Designing a nanobody against a Neisseria periplasmic protein

The target is a periplasmic protein from Neisseria elongata, or possibly one domain of it. Its sequence is: MSVGCLLPHAAYATPLQDDLIAIRTAMQAELASDRDYGEMNRQAKTFEERLAILCLQQAEAESIVRHLRQIKMHSKEGRTIRDKMAGSFEKISNIMTVGITVKPEDIPAFSTMAENMKTASRETLAVMREYAELAEKHGVANNK

The binder is a 112-residue nanobody, numbered sequentially rather than by an antibody scheme. It starts as: EVQLVESGGGLVQAGGSLRLSCVASGIRISRFSMAWYRQPPGNERDWVATIDIEGTEYADSVKGRFTVSRDNAKNTLYLQMNSLEPEDTATYYCWDYFLAIWGQGTLVTVSS

The predicted pose of the binder on its target:
């Protein structure tokens, strides 16, 4: 083996490319679960079952936030998009944390939670589209 | 590992119909914004349609002829293509905005 670990042809990733790949790797790891929360909620028959599902969703969002924030960033653009993504999932986690405490009869509180979740979900979709566009622009969006 | 696998492409006469499928594994597509793109021979990829929790959106060139949908139970994204024209000839790709991942593509050839 030559200095072969150090003689890459045009295989060098830029600091931003490294950051975008690290973000995708983290997201793939966090979202590897085969869980379908919509289907789980449709199958749930009790408030306790729905609460358990909400707890799982909150734990997932919190894990995503921690994982993203642990990535060492090597570029300003990578740090910016990572922080936007982590912030969007943090808002979702915070809404779910509040929702876990809502009493089953408090219809207005559930309605407020649902509206807040809709807004936060739109924000997350927008940030993820921003990530995807950045990844495509910089050649890290591929099927490998 | 997350994968997107397209199928359903083939040769079809102008005016005909095809339905493309994109089967996802490793993620649940119900949670994401997904799209169809196409790459005509010798050209760049063009956006075709997007689906997310708020609805669908289409490129002007395919409005009224193509319909994107998904079946969450099968974890599958669909593109129904009607009134096909030779200009629709392309390799069609599904795209996941969450992870910035393309499928492998499926070729659609529309003969005149």
């Amino acid at each position: 083996m030559s200095v072969g670990c150090l003689l890459p042809h045009a295989a060098y990733a830029t600091p931003l490319q490294d950051d975008l790949i690290a973000i995708r790797t983290a997201m793939q790891a966090e979202l590897a679960s085969d869980r379908d929360y919509g289907e789980m909620n449709r199958q749930a028959k009790t408030f306790e079952e729905r609460l358990a599902i909400l707890c799982l969703q909150q734990a997932e969002a919190e894990s995503i936030v921690r994982h993203l924030r642990q990535i060492k960033m090597h570029s300003k653009e990578g740090r910016t998009i990572r922080d936007k993504m982590a912030g969007s999932f943090e808002k979702i986690s915070n809404i779910m944390t509040v929702g876990i405490t809502v009493k089953p009869e408090d219809i207005p509180a559930f309605s407020t939670m649902a509206e807040n979740m809709k807004t936060a979900s739109r924000e997350t979709l927008a940030v993820m589209r921003e990530y995807a566009e950045l990844a495509e622009k910089h050649g890290v969006a591929n099927n490998k | 590992e997350v994968q997107l696998v397209e199928s359903g492409g083939g040769l079809v006469q102008a005016g005909g119909s095809l339905r493309l499928s994109c089967v996802a594994s490793g993620i649940r597509i119900s949670r994401f914004s997904m799209a169809w793109y196409r790459q005509p021979p010798g050209n760049e990829r063009d956006w075709v349609a997007t689906i997310d929790i708020e609805g669908t959106e289409y490129a002007d060139s395919v409005k009224g002829r193509f319909t994107v949908s998904r079946d969450n139970a099968k974890n599958t994204l669909y593109l129904q293509m009607n009134s096909l024209e030779p200009e629709d000839t392309a390799t069609y790709y599904c795209w996941d905005y969450f992870l910035a991942i393309w499928g492998q593509g499926t070729l659609v050839t529309v003969s005149s």

The site is mostly helical. Target Met27, Leu31, Phe89, Leu125 and Met128 form a hydrophobic patch, with acidic Asp34, Asp36, Glu60 and Glu136 and basic Arg24, Arg122 and Arg129 around it. Every structure and every verdict on binding here is computed, not measured. Each mutant is compared with the reference, the best design so far, and all changes are in the binder.

The first mutant combines D52H, L99S, A100V and I101R, and the modelled interaction gets much weaker. No reliable pose emerges, so only the old contacts can guide us. Binder Asp52 forms a salt bridge with target Arg129, and Leu99 lies against target Arg24, Met27 and Gln28. The mutant gives up that charge and that hydrophobic side chain, and may set its new Arg101 against target Arg24.

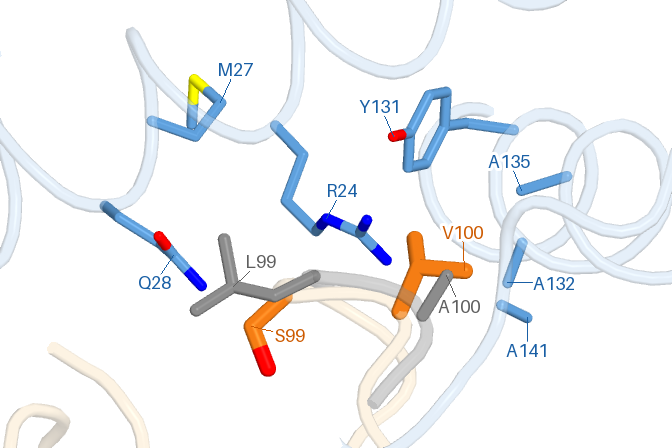
A100V and L99S, laid onto the earlier design's pose near target Arg24, Met27, Gln28 and Ala132, with old side chains gray, new ones orange and target residues blue. Dashes in these pictures mark polar contacts in a single prediction; the description keeps to bonds found in a majority of the models.

With R28T, E54D, Y97E and L99F, computed binding goes down sharply, and the placement is again uncertain. In the reference, binder Glu54 pairs with target Arg122, which the shorter aspartate may struggle to reach, and Tyr97 rests its ring on target Arg129.

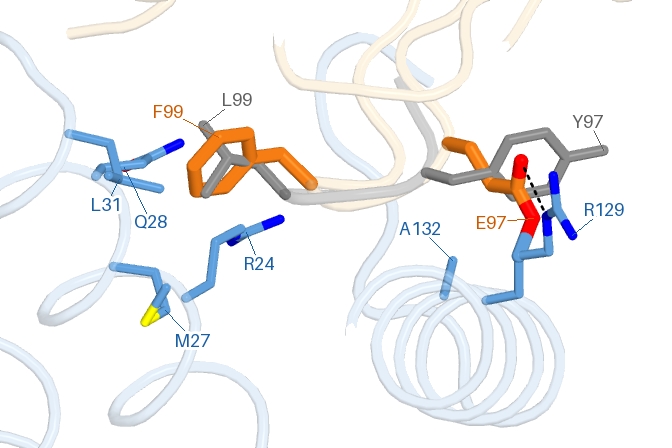
L99F and Y97E, with target Met27, Gln28, Leu31 and Arg129.

The set I53Y, E57D, L99F and A100G comes out far behind in the prediction, without a dependable pose. Binder Ile53 and Glu57 have little contact to lose, so suspicion falls on CDR3, where Leu99 grows bulkier and Ala100 loses the methyl group it sets against target Ala132 and Ala141.

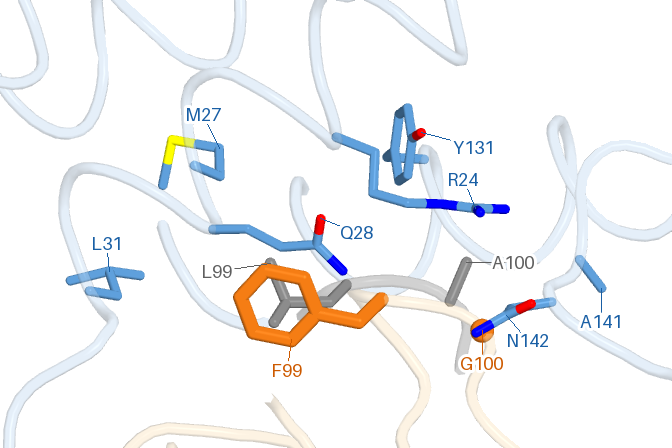
L99F and A100G, with target Arg24, Met27, Gln28 and Ala141.

Combining R28T, E57D, L99F and A100G is predicted to weaken binding greatly. This complex too is unresolved. The same CDR3 pair recurs, now with the loss of binder Arg28, which touches target Asp34.

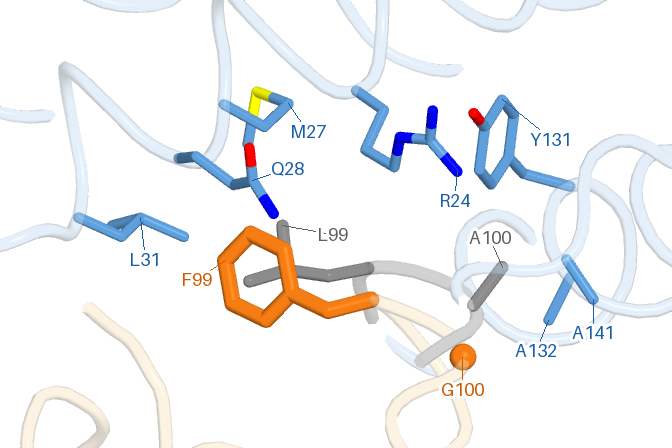
L99F and A100G, with target Met27, Gln28, Ala132 and Ala141.

Under S30N and R31M in CDR1, the modelled interface deteriorates. The new contacts cannot be trusted, but binder Ser30 only grazes target Asp36, whereas Arg31 makes a salt bridge with target Glu60 that neutral methionine cannot keep.

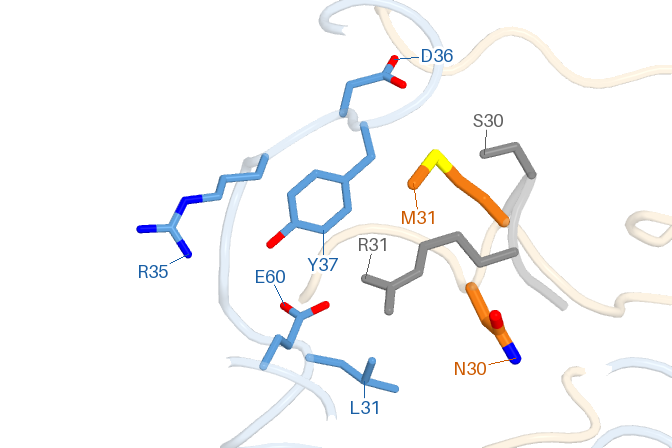
R31M and S30N, with target Asp36, Tyr37 and Glu60.

Pairing R31S with L99F makes the modelled interaction much weaker, and no convincing pose is found. Serine cannot bridge to target Glu60 either, but the larger residue at binder position 99 could equally be responsible.

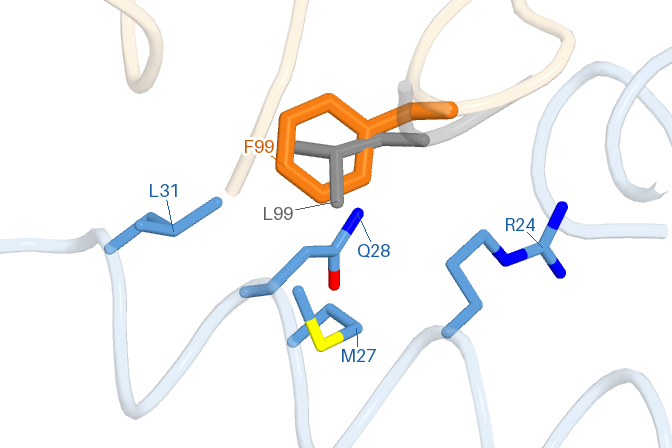
L99F, with target Arg24, Met27, Gln28 and Leu31.

With E54Q and F98S, the modelled interface improves greatly. Binder Gln54 loses the salt bridge to target Arg122 but still touches it, along with Leu125. Phe98 had covered target Met27, Leu31, Phe89 and Met128, while Ser98 only skims the patch. Binder Phe32 now reaches target Phe89 and Leu125, and Glu57 pairs with target Arg129. A plausible reading is that removing one ring lets another settle in. This mutant becomes the reference.

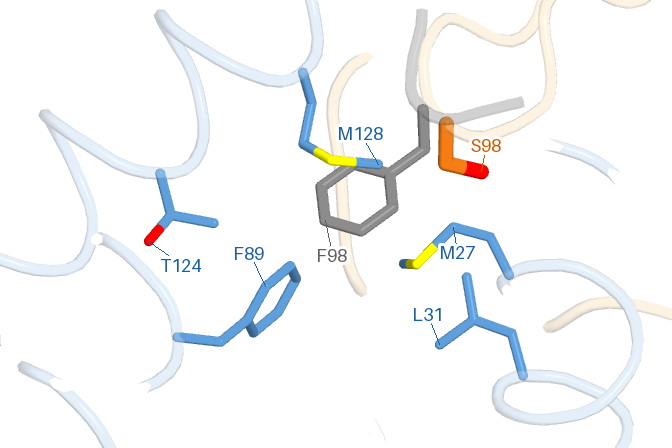
F98S, with target Met27, Leu31, Phe89 and Met128.

The combination S30D, I53F, Q54E and W95Y comes out ahead in the prediction. Binder Phe53 spreads over target Ser121, Arg122 and Leu125, where isoleucine hardly made contact, and Glu54 regains its salt bridge to Arg122. These gains presumably outweigh the costs: binder Asp30 sits near the like charge of target Asp36, Tyr95 keeps target Ala132 but not Ala141, and the Glu57 bridge disappears. All four changes are carried forward.

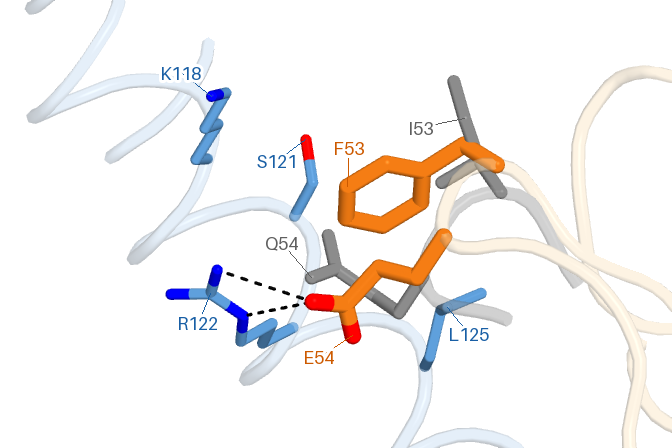
Q54E and I53F, with target Ser121, Arg122 and Leu125.

Computed binding goes down steeply for R28T with L99F. Binder Thr28 cannot keep arginine's salt bridge to target Asp36. Phe99 trades target Arg24 and Met27 for Leu31, the pose shifts, and binder Phe32 loses target Leu125. The larger ring may be displacing the binder, though the lost charge could matter as much.

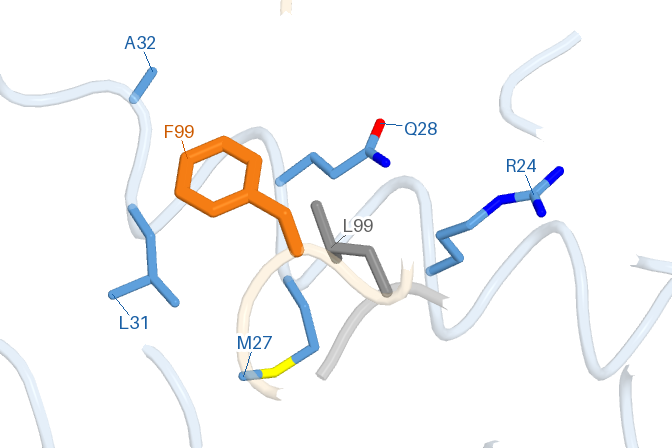
L99F, with target Arg24, Met27, Gln28 and Leu31.

Introducing R31S, S33V, D52S and Y97V is predicted to weaken binding severely, and leaves the pose undetermined. In the reference, binder Arg31 hydrogen-bonds to the backbone of target Arg35, while Asp52 and Tyr97 both engage target Arg129. The smaller, neutral replacements probably loosen both regions at once.

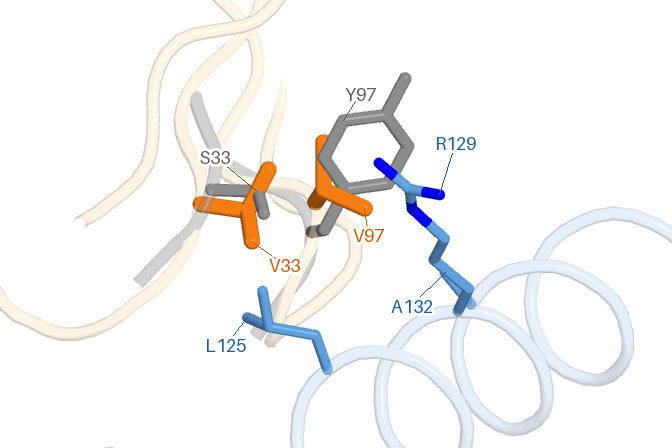
Y97V and S33V, with target Leu125, Arg129 and Ala132.

For F32Y, Y95L and A100G, the modelled interface deteriorates badly. Binder Phe32 contacts target Leu31, Phe89, Thr124, Leu125 and Met128, but Tyr32 keeps only Leu31, perhaps because its hydroxyl suits this largely nonpolar pocket poorly. Leu95 just brushes target Ala132, and Gly100 loses alanine's packing and its backbone hydrogen bond with target Asn142.

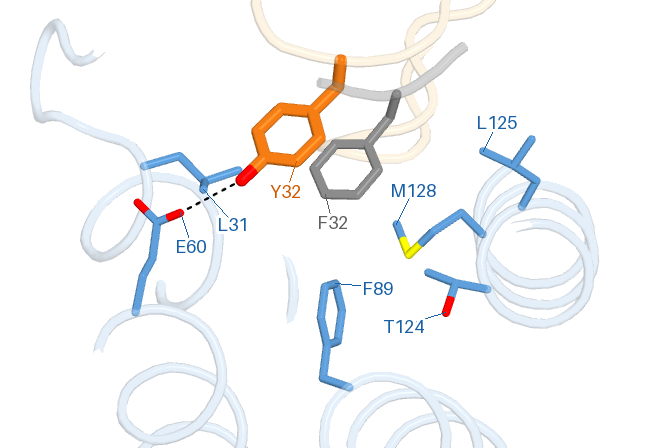
F32Y, with target Leu31, Phe89, Leu125 and Met128.

The pair S33G and D52E falls far behind in the prediction. Binder Glu52 keeps the negative charge yet loses the salt bridge to target Arg129, which suggests that side-chain length matters here. Position 33 makes little contact either way, though glycine may loosen CDR1, where Arg31 loses its hydrogen bond and Phe32 slips off target Leu125.

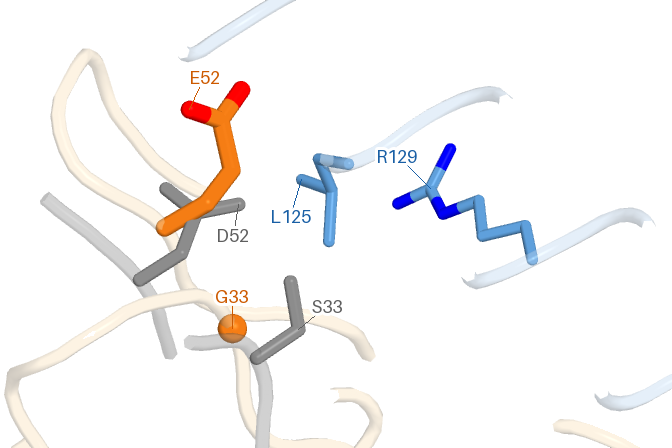
D52E and S33G, with target Leu125 and Arg129.

With F53Y, Y95W, L99F and A100G, the modelled interaction gets far weaker. Binder Tyr53 gains a hydrogen bond to the backbone of target Lys118 but leaves Arg122, and Trp95 and Phe99 both widen their contacts. Gly100, however, loses its hold on target Ala132, Ala141 and Asn142, and binder Arg31 no longer bonds to target Arg35. Added bulk apparently does not make up for these losses.

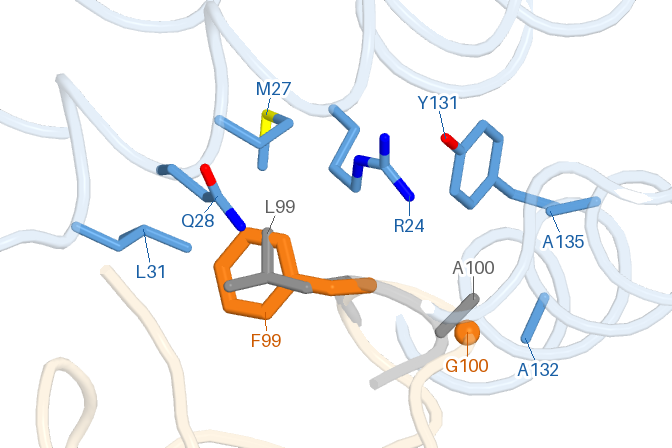
L99F and A100G, with target Met27, Gln28, Leu31 and Ala132.

Together, R31L, F32Y, D52N and Y97E send computed binding far down. Binder Leu31 abandons target Arg35 and Tyr37, and Tyr32 keeps most of the pocket but loses target Met128. Neutral Asn52 drops the bridge to target Arg129, and Glu97, despite its charge, does not replace it. The lost polar contacts are a likely cause.

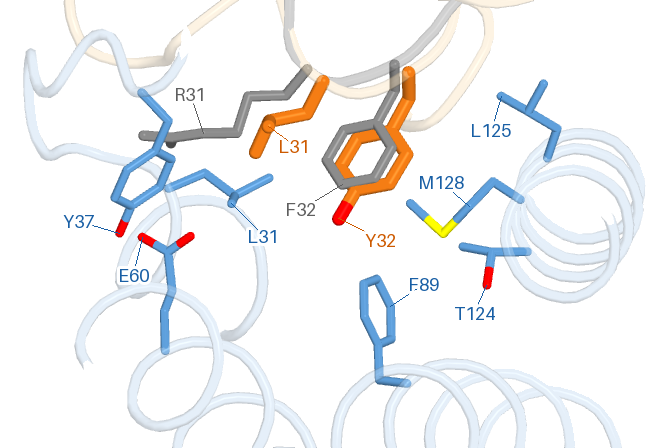
F32Y and R31L, with target Leu31, Tyr37, Phe89 and Met128.

The trio I27M, I29L and Y97N is predicted to strengthen binding. Binder Met27 touches target Leu31 as isoleucine did, Leu29 has no lasting target contact, and Asn97 largely withdraws from target Arg129 and Ala132. These contacts do not explain the gain. It may come indirectly, since binder Tyr95 now hydrogen-bonds to target Glu136, and the backbone of Val2 to target Gln28. This is the new reference.

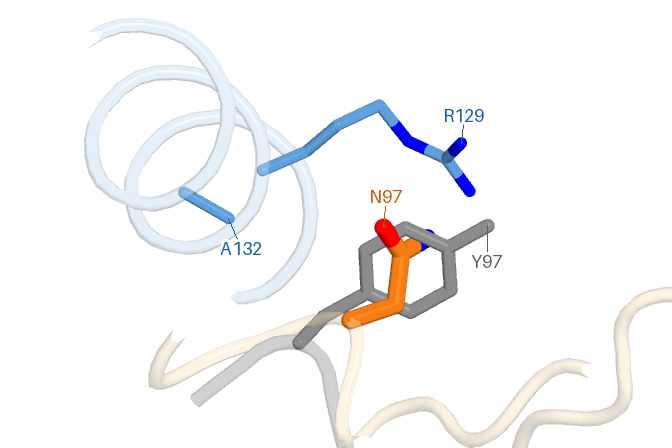
Y97N, with target Arg129 and Ala132.

Restoring two starting residues with Y95W and S98F makes the modelled interaction much weaker. Binder Trp95 exchanges the hydrogen bond to target Glu136 for contact with Ala132 and Ala141. Phe98 reoccupies the hydrophobic patch, and binder Phe32 loses target Phe89 and Leu125. This mirrors the F98S mutant and supports the idea that the rings compete, although position 98 is never changed alone.

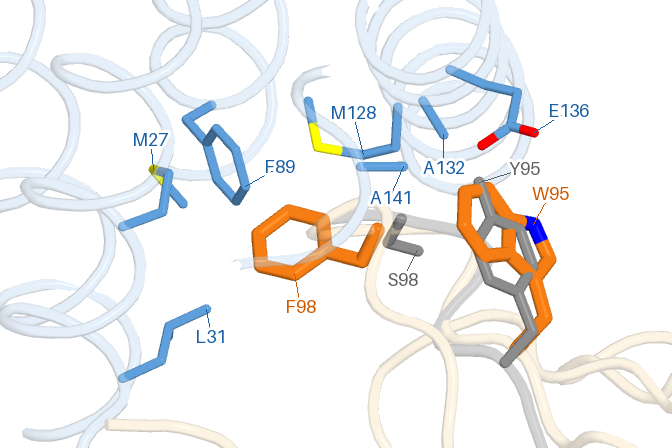
S98F and Y95W, with target Met27, Leu31, Phe89, Met128 and Glu136.

The best design overall carries I27M, I29L, S30D, I53F, W95Y, Y97N and F98S. It is far ahead of the start in predicted binding, and its interface is modelled with confidence: EVQLVESGGGLVQAGGSLRLSCVASGMRLDRFSMAWYRQPPGNERDWVATIDFEGTEYADSVKGRFTVSRDNAKNTLYLQMNSLEPEDTATYYCYDNSLAIWGQGTLVTVSS

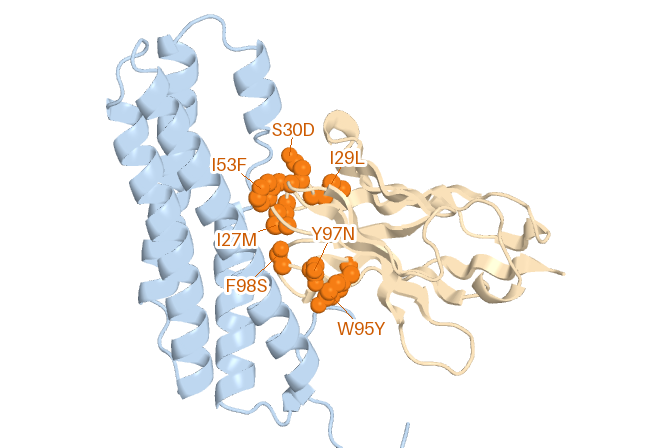
The final complex, with the target pale blue, the binder pale orange and side chains that differ from the start as orange spheres.

What does this target want? Because the changes come in groups, each preference is an inference. The predictions favor Phe32 in the pocket formed by target Leu31, Phe89, Leu125 and Met128, with a small residue at binder position 98 to leave it room. They favor Phe53 over target Ser121 and Leu125, Leu99 against target Met27, and Ala100 beside target Ala132 and Ala141.

Around this core, they favor binder Arg28 and Arg31 facing target Asp34, Asp36 and Glu60, and hydrogen bonds from Tyr95 and framework Trp102 to target Glu136. Binder Glu54 complements target Arg122, though glutamine is tolerated. Asp52 is worth keeping, since every mutant replacing it falls behind, even though its bridge to target Arg129 is absent from the final model. The predictions argue against phenylalanine at binder positions 98 and 99, tyrosine at 32, glycine at 100, and removing either CDR1 arginine.